# Tuning a nanobody against the Culicoides protein CSON013684

The surface this nanobody covers on CSON013684, a protein from Culicoides midges, is built mostly from helices. It mixes acidic and basic side chains with hydrophobic patches, so the binder's loops have both charges to pair with and oily spots to cover.

Target sequence: MLSHKIILLSIIYLSYHIDFSYQSKDKASLKVTNKIYSNLFVRRREEHKHLLQHLKTTDKYEKRYKLIELAFEKIINGLRDSKGTLEDVNYNPGLEFPDDQGITDALAFVLENTCLLSDLILHFPDISYRILKNVRDWKPLLNWCIKYTKQVDQVVDNISMKMLELSYQEINEEERSPEYFNPYLEANQKKQPNQDIRKINEKKPKKKIKKGPQLTGGRSEL

Starting nanobody: QVQLQESGGGLVQAGGSLRLSCAASGRTSIIFIMGWFRKAPGKEREFVAAINLIDGSTYYADSVKGRFAFSRDNAKNTVYLQMNSLKPEDTAVYYCVAGLTIPIRVSNPDEYRYWGQGTQVTVSS

Co-folded model of the target and the binder:
Amino acid sequence: MLSHKIILLSIIYLSYHIDFSYQSKDKASLKVTNKIYSNLFVRRREEHKHLLQHLKTTDKYEKRYKLIELAFEKIINGLRDSKGTLEDVNYNPGLEFPDDQGITDALAFVLENTCLLSDLILHFPDISYRILKNVRDWKPLLNWCIKYTKQVDQVVDNISMKMLELSYQEINEEERSPEYFNPYLEANQKKQPNQDIRKINEKKPKKKIKKGPQLTGGRSEL
Amino acid sequence: QVQLQESGGGLVQAGGSLRLSCAASGRTSIIFIMGWFRKAPGKEREFVAAINLIDGSTYYADSVKGRFAFSRDNAKNTVYLQMNSLKPEDTAVYYCVAGLTIPIRVSNPDEYRYWGQGTQVTVSS
């Protein structure tokens, strides 16, 4: 095994040369590999964490609702368009990244924004349901996007994979495992020291947010 | 693929104004941010301004704050940069840019997937 110093220097060298290559060459001619893209994907997920934090700290419900609504509108429109592009060329998600920039951009959009949409659904299920109930054929679209994205396990990290599985169960009640619960809702239960965390889906304070966006009476919660 | 078409460049005297336009066409559904960079001879590309297409938030380089103003027409996928109180140091080729994400650092040119051909702005002293 190479020493940690040699391995670290090799990683730093490769990262530097990748960044330099993007700056010094026509990006249209640069081939994107699964390895290169997986590093970009991690960075995109960090950007998504910043967006989620912003939404969580937005103190006015009406402002938070509007921001999420605008994000859903943009994301869903882009997912429909990108799904169409990928289906038109029958791109197999298990293969190396495509050379065509239009196909590459569509693939990246699906991978990244399916994860972001899943974040929004899991963190804000009541708001998400209120928005999605007015979106034509939203469940078939999201199911397709989640299943498609899960097939790209050479790029999508394990944490994002687990989150995608949670979001799939959140929107497909009939396919939930008996152990399913949304860990992003009442994760902070400081007043319940003796409660078994395995019963977290029985939270008492705000039961109207226990279920995903398909719950009726999705409300001003919010 | 997204195409960006700039217009509105030209020659203007110091203290004058110009309005740049950038129309996005093609698969505009996948872009989240639009903006402007500029390149002067002998200098590296410099961030000028950007607008978040989701919430309309705007960002400006310190060198142009208060003088330049962003606006957009969502129906036409077009953004505008009103440039007032122009100085000779504003002379550059101005590039419209579009990104597939809202980057943490809007000033990093590597975050922008699509670039226009550029429009020349020349400010005479």

Residues are numbered sequentially along each chain, without an antibody numbering scheme. All structures and binding effects here are predictions from computer-modelled interfaces, not measurements. Each candidate carries one or more swaps in the nanobody, made on the best design so far and compared with it.

## Candidate 1: Y114K

With Y114K in CDR3, the nanobody is predicted to bind much worse. Y114 hydrogen-bonds to the target's D105, and lysine might seem a natural partner for that acid. Yet the variant has no reliable placement on the target, which suggests that a flexible positive charge cannot stand in for the rigid ring and its hydroxyl.

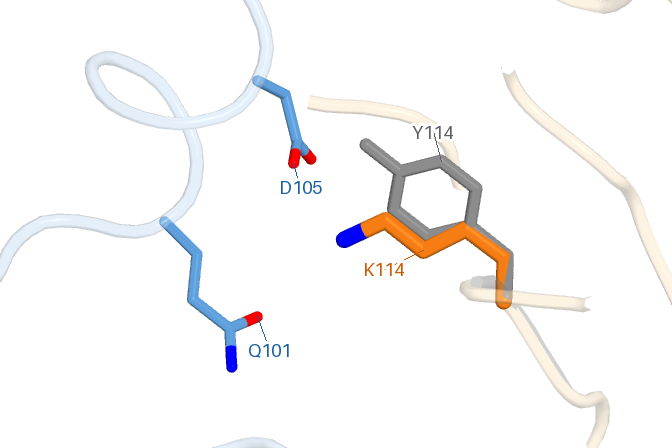
Y114K overlaid on the earlier pose near target Q101 and D105, with the old side chain gray, the new one orange and target residues blue. The close-ups each come from a single predicted structure, whose polar contacts are dashed; some don't hold up in repeat predictions, and the text doesn't count them.

## Candidate 2: R27Y, I104S and Y114G

Combining R27Y in CDR1 with I104S and Y114G in CDR3 gives far worse predicted binding, with no dependable pose. R27 forms a salt bridge with target D81 and hydrogen-bonds to the backbone of target G102, while I104 rests against target E47 and H50. The swaps remove a charge, a hydrophobic side chain and the tyrosine facing target D105, and any of these losses could matter.

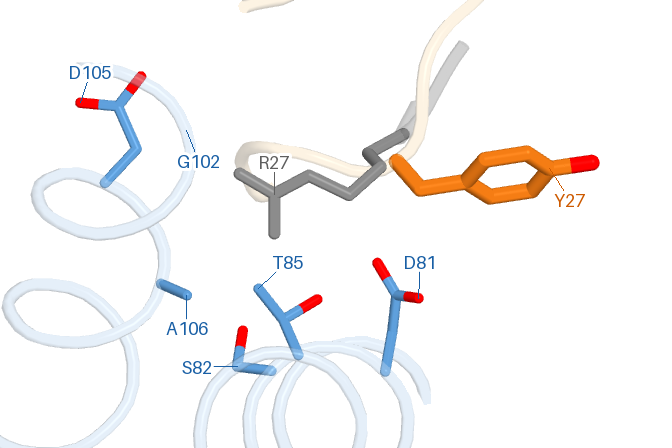
R27Y overlaid on the earlier pose, with target D81, T85 and G102.

## Candidate 3: I33Y

I33Y, in CDR1, is predicted to bind much worse. I33 has no stable contact with the target, and the model cannot place the tyrosine variant with confidence, so the contacts leave this result unexplained.

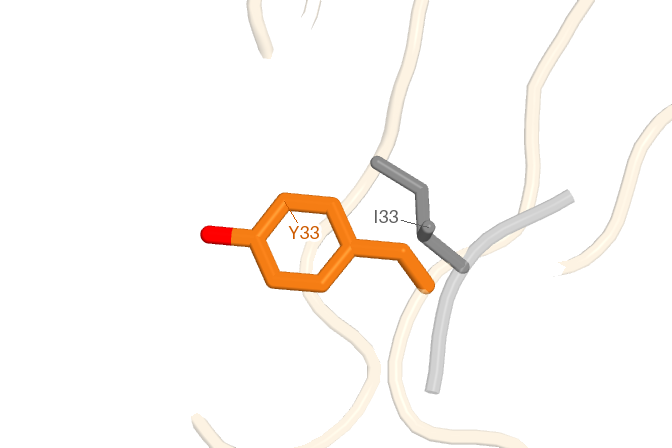
I33Y, with no target residue near enough to draw.

## Candidate 4: I31L, L100G and Y112I

Predicted binding is far worse with I31L in CDR1 plus L100G and Y112I in CDR3, and the pose becomes uncertain. I31 hydrogen-bonds through its backbone to target K74, L100 lies against target D105, and Y112 has no regular partner. Glycine gives up leucine's contact surface and may loosen the loop, though its share of the drop is unknown.

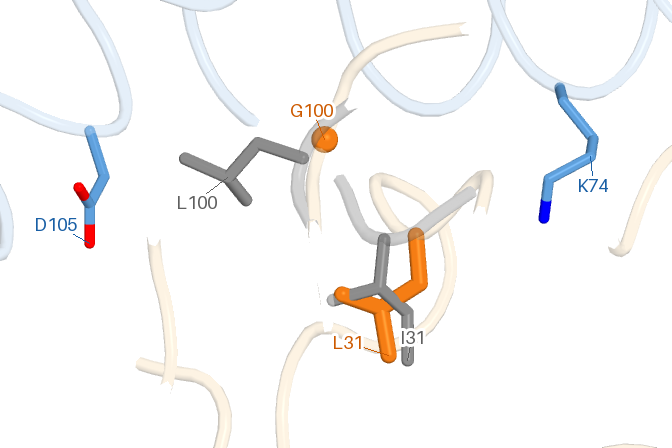
I31L and L100G, with target K74 and D105.

## Candidate 5: I30L, P103M and V106L

I30L in CDR1, together with P103M and V106L in CDR3, is predicted to bind much better. I30 touched only F109 on the target, whereas L30, which branches farther from the backbone, also reaches G78 and D105. P103 merely grazed target E47, while the longer M103 lies against both E47 and L51. Position 106 makes no lasting contact before or after.

The binder also shifts. S29 settles against target D81, I54 against target K74 and I102 against target L116, while I104 leaves target E47. A closer hydrophobic fit is a plausible explanation, although no single swap can take the credit. All three carry forward in the new best design so far.

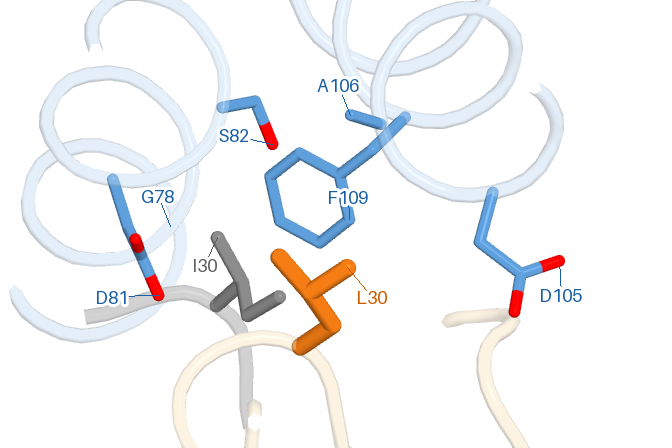
I30L, with target G78, D105 and F109.

## Candidate 6: L30Y, E111Q and Y112W

Adding L30Y in CDR1 and E111Q and Y112W in CDR3 yields a design predicted to bind far worse, without a trustworthy pose. E111 and Y112 only brush the target's I12, but L30 sits against target G78, D105 and F109. Tyrosine may be too bulky there, although the other swaps could also be responsible.

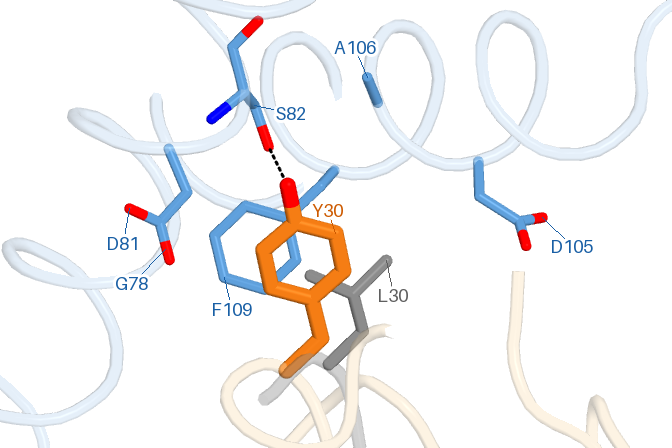
L30Y, with target G78, D105 and F109.

## Candidate 7: P109S, Y112L and R113Y

The CDR3 swaps P109S, Y112L and R113Y make predicted binding much worse, and no convincing pose emerges. The binder's P109 and Y112 have little or no contact with the target. R113, however, leans on target Q101 and forms a salt bridge with target D105. Neutral tyrosine cannot keep that bridge, making it a likely suspect.

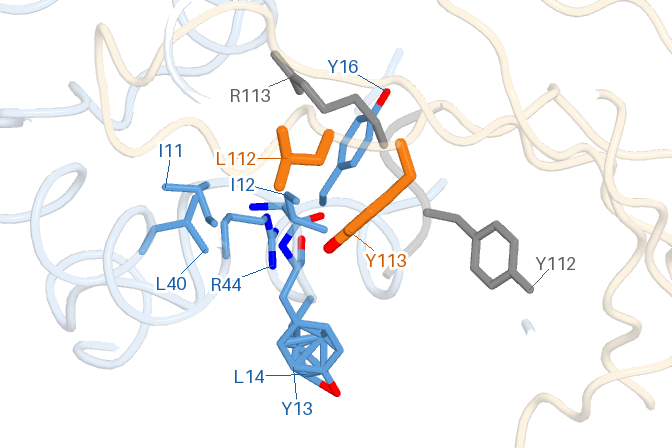
R113Y and Y112L overlaid on the earlier pose, with target residues including I11, I12 and R44.

## Candidate 8: I33Y

I33Y, now made alongside L30, M103 and L106, is predicted to bind better. Where isoleucine had no stable contact, tyrosine lies against the target's G217 and G218 and hydrogen-bonds to their backbone. Glycines leave the backbone exposed, which suits a flat ring with a polar tip. The pose shifts too, pressing Y114 against target D105.

This same swap fared far worse in candidate 3, so its effect depends on the rest of the design, perhaps because the intervening swaps repositioned the binder. Y33 joins the best design so far.

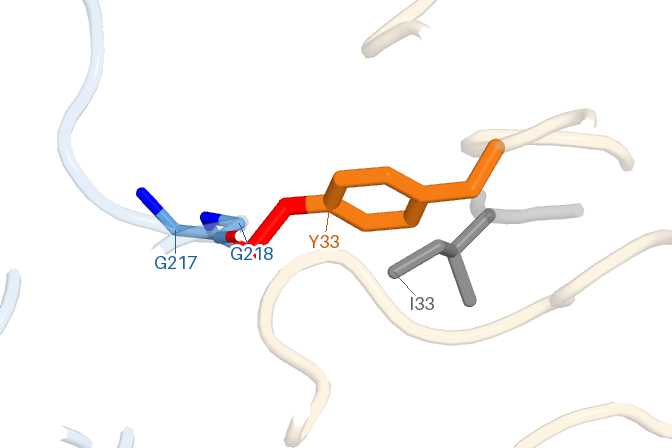
I33Y, with target G217 and G218.

## Candidate 9: L106F, E111P and R113I

With L106F, E111P and R113I in CDR3, the nanobody is predicted to bind far worse and cannot be placed reliably. L106 now rests on target G218 and R219, where phenylalanine may fit differently. E111 has no steady partner, but proline could distort the loop. Isoleucine at 113 also gives up the salt bridge to target D105, so several causes are possible.

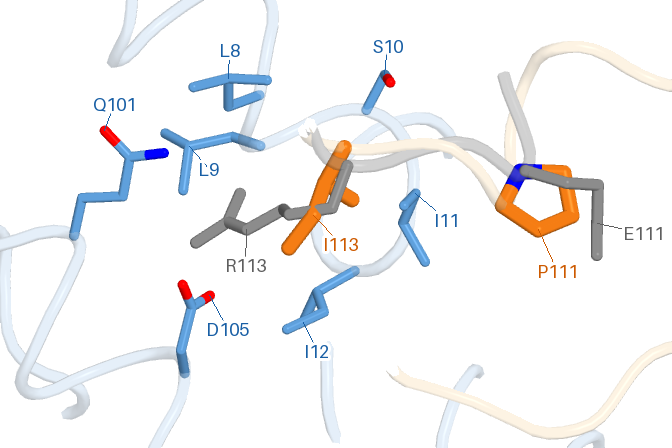
R113I and E111P overlaid on the earlier pose, with target residues including I12, Q101 and D105.

## Candidate 10: I104F

The single CDR3 swap I104F leads to much worse predicted binding. I104 shares a backbone-to-backbone hydrogen bond with target G217, whereas F104 loses it and only skims target E47. As the binder moves, F32 meets target N113 and E111 forms a salt bridge with target R44, but M103 leaves target E47. The rigid ring may force a poorer fit that the new contacts cannot offset.

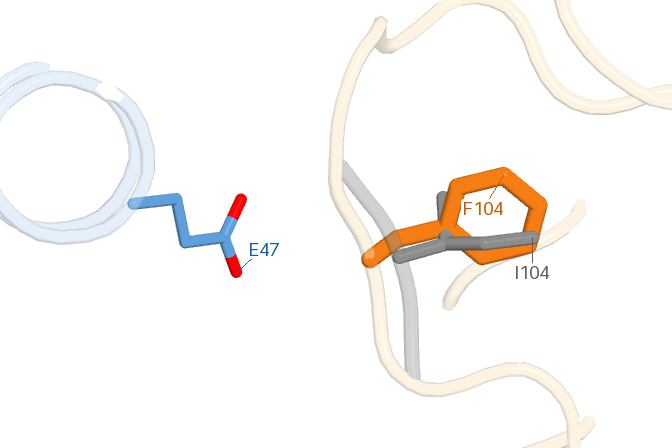
I104F near target E47, with the old binder overlaid on the new pose.

## Candidate 11: R113Y

On its own, R113Y in CDR3 is predicted to bind much worse, and the pose is again uncertain. R113 lies against target Q101 and pairs its charge with target D105. Tyrosine offers bulk and a hydroxyl but no charge. Having this swap in isolation strengthens the inference that losing arginine also contributed in candidates 7 and 9.

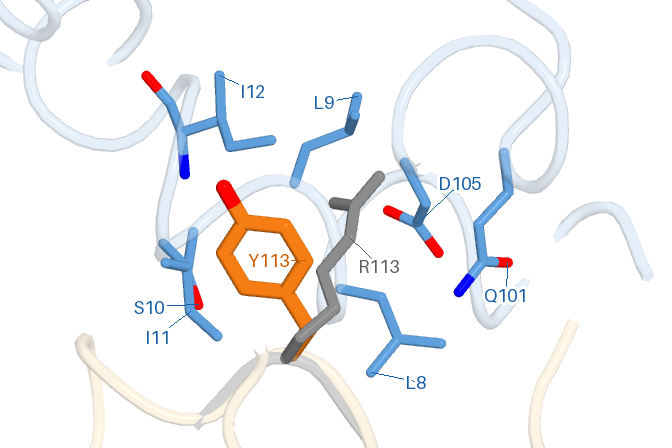
R113Y overlaid on the earlier pose, with target residues including Q101 and D105.

## Candidate 12: R27N, F32L and A98P

R27N and F32L in CDR1, with A98P in CDR3, give far worse predicted binding and no settled pose. R27 stretches along target D81 and T85, hydrogen-bonding to T85 and the G102 backbone, and F32 covers target K74, I75 and F109. Both replacements are smaller and may fall short of those partners. A98 has no regular target contact, but proline could strain the base of the loop.

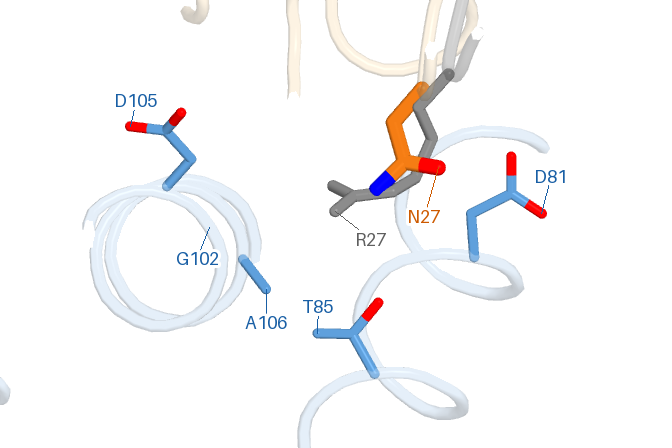
R27N, with target D81, T85 and G102.

## Candidate 13: I104M

I104M in CDR3 is predicted to bind about as well as the best design so far, and it is not kept. The pose shifts, and M104 trades the backbone hydrogen bond with target G217 for a faint touch on target I11. Losing that bond therefore seems insufficient to explain candidate 10. Flexible methionine may simply be easier to accommodate than a ring.

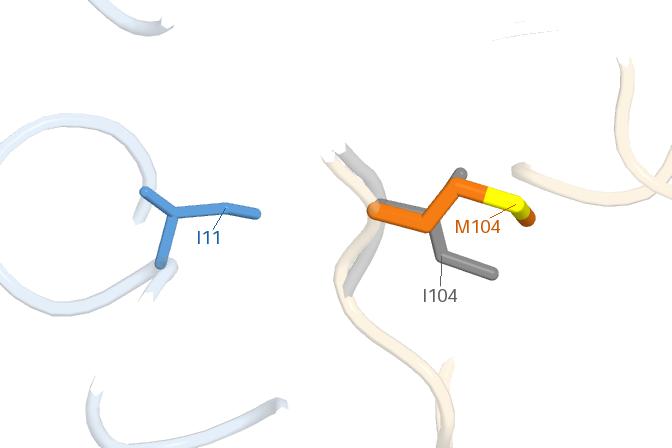
I104M near target I11, with the old binder overlaid on the new pose.

## Candidate 14: L30S, L106R and Y114M

The candidate carrying L30S in CDR1 and L106R and Y114M in CDR3 is predicted to bind worse. Small, polar S30 keeps target F109 but loses G78 and D105. R106 gives up target G218 and R219, and M114 no longer holds target Q101 or D105.

In the shifted pose, R27 trades target T85 for S82 and A106, S29 meets target N77, and L100 leaves target D105. The thinner coverage of D105 may be part of the cost.

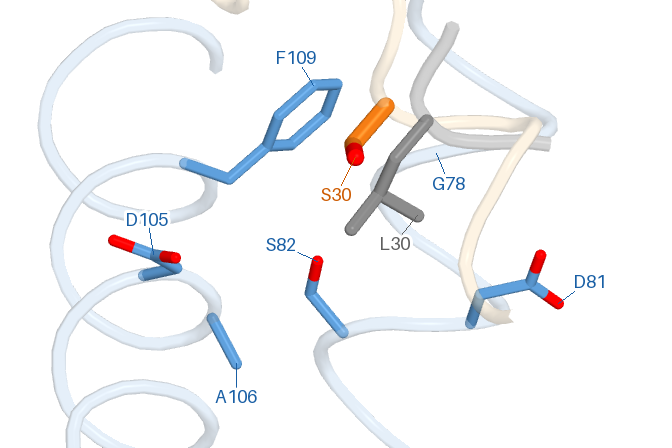
L30S, with target G78, D105 and F109.

## Candidate 15: Y112F

Predicted binding is essentially unchanged by Y112F in CDR3, so the swap is not carried forward. The pose moves, but neither ring has a steady target contact, suggesting that this hydroxyl adds little.

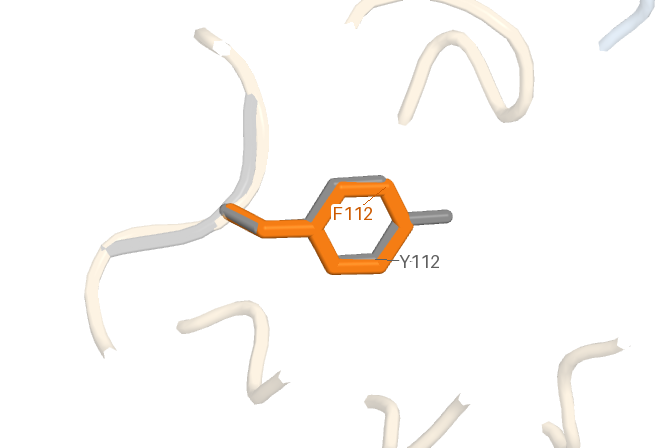
Y112F, with the old binder overlaid on the new pose and no target residue near enough to draw.

## Candidate 16: Y33W

Y33W in CDR1 is predicted to bind about the same, and tyrosine stays. The binder shifts, and W33 keeps none of Y33's contacts with target G217 and G218. The contacts do not explain why this costs so little. The gain in candidate 8 may owe more to having a large aromatic here than to particular hydrogen bonds.

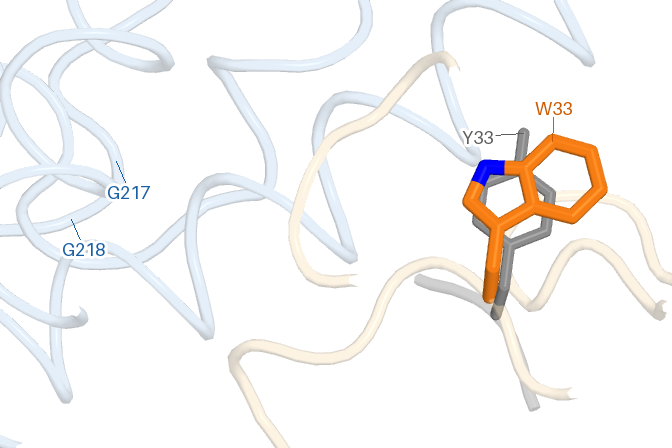
Y33W, with target G217 and G218.

## What this target wants

The best design overall is candidate 8, carrying I30L, I33Y, P103M and V106L. It has a confidently modelled interface and is predicted to bind much better than the starting nanobody.

Final nanobody: QVQLQESGGGLVQAGGSLRLSCAASGRTSLIFYMGWFRKAPGKEREFVAAINLIDGSTYYADSVKGRFAFSRDNAKNTVYLQMNSLKPEDTAVYYCVAGLTIMIRLSNPDEYRYWGQGTQVTVSS

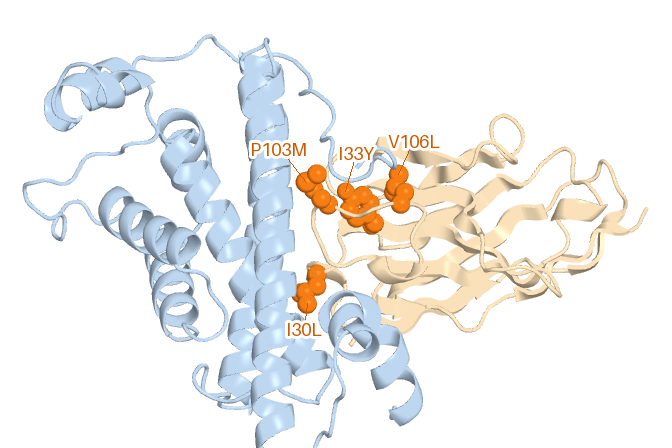
The final complex, with the target pale blue, the binder pale orange and side chains that differ from the start as orange spheres.

The predictions most clearly favor keeping R113 and Y114, which bring a positive charge and a hydrogen-bonding ring to target D105 and Q101. In CDR1, they favor a long polar R27 near target T85 and G102, a medium-sized hydrophobic L30 and an aromatic F32 over target F109, though none of these was changed alone. Hydrophobic I102 and M103 cover target L51, and CDR2's I54 rests on target L70, A71 and K74.

The target loop from Q214 to R219 supplies the rest, meeting CDR2, Y33, M103, the I104 backbone and L106. Position 33 takes tyrosine or tryptophan in this setting, but tyrosine helped only after the swaps of candidate 5. Position 104 accepts isoleucine or methionine, and 112 either tyrosine or phenylalanine. The predictions argue against phenylalanine at 104, lysine at 114 and giving up the arginine at 113.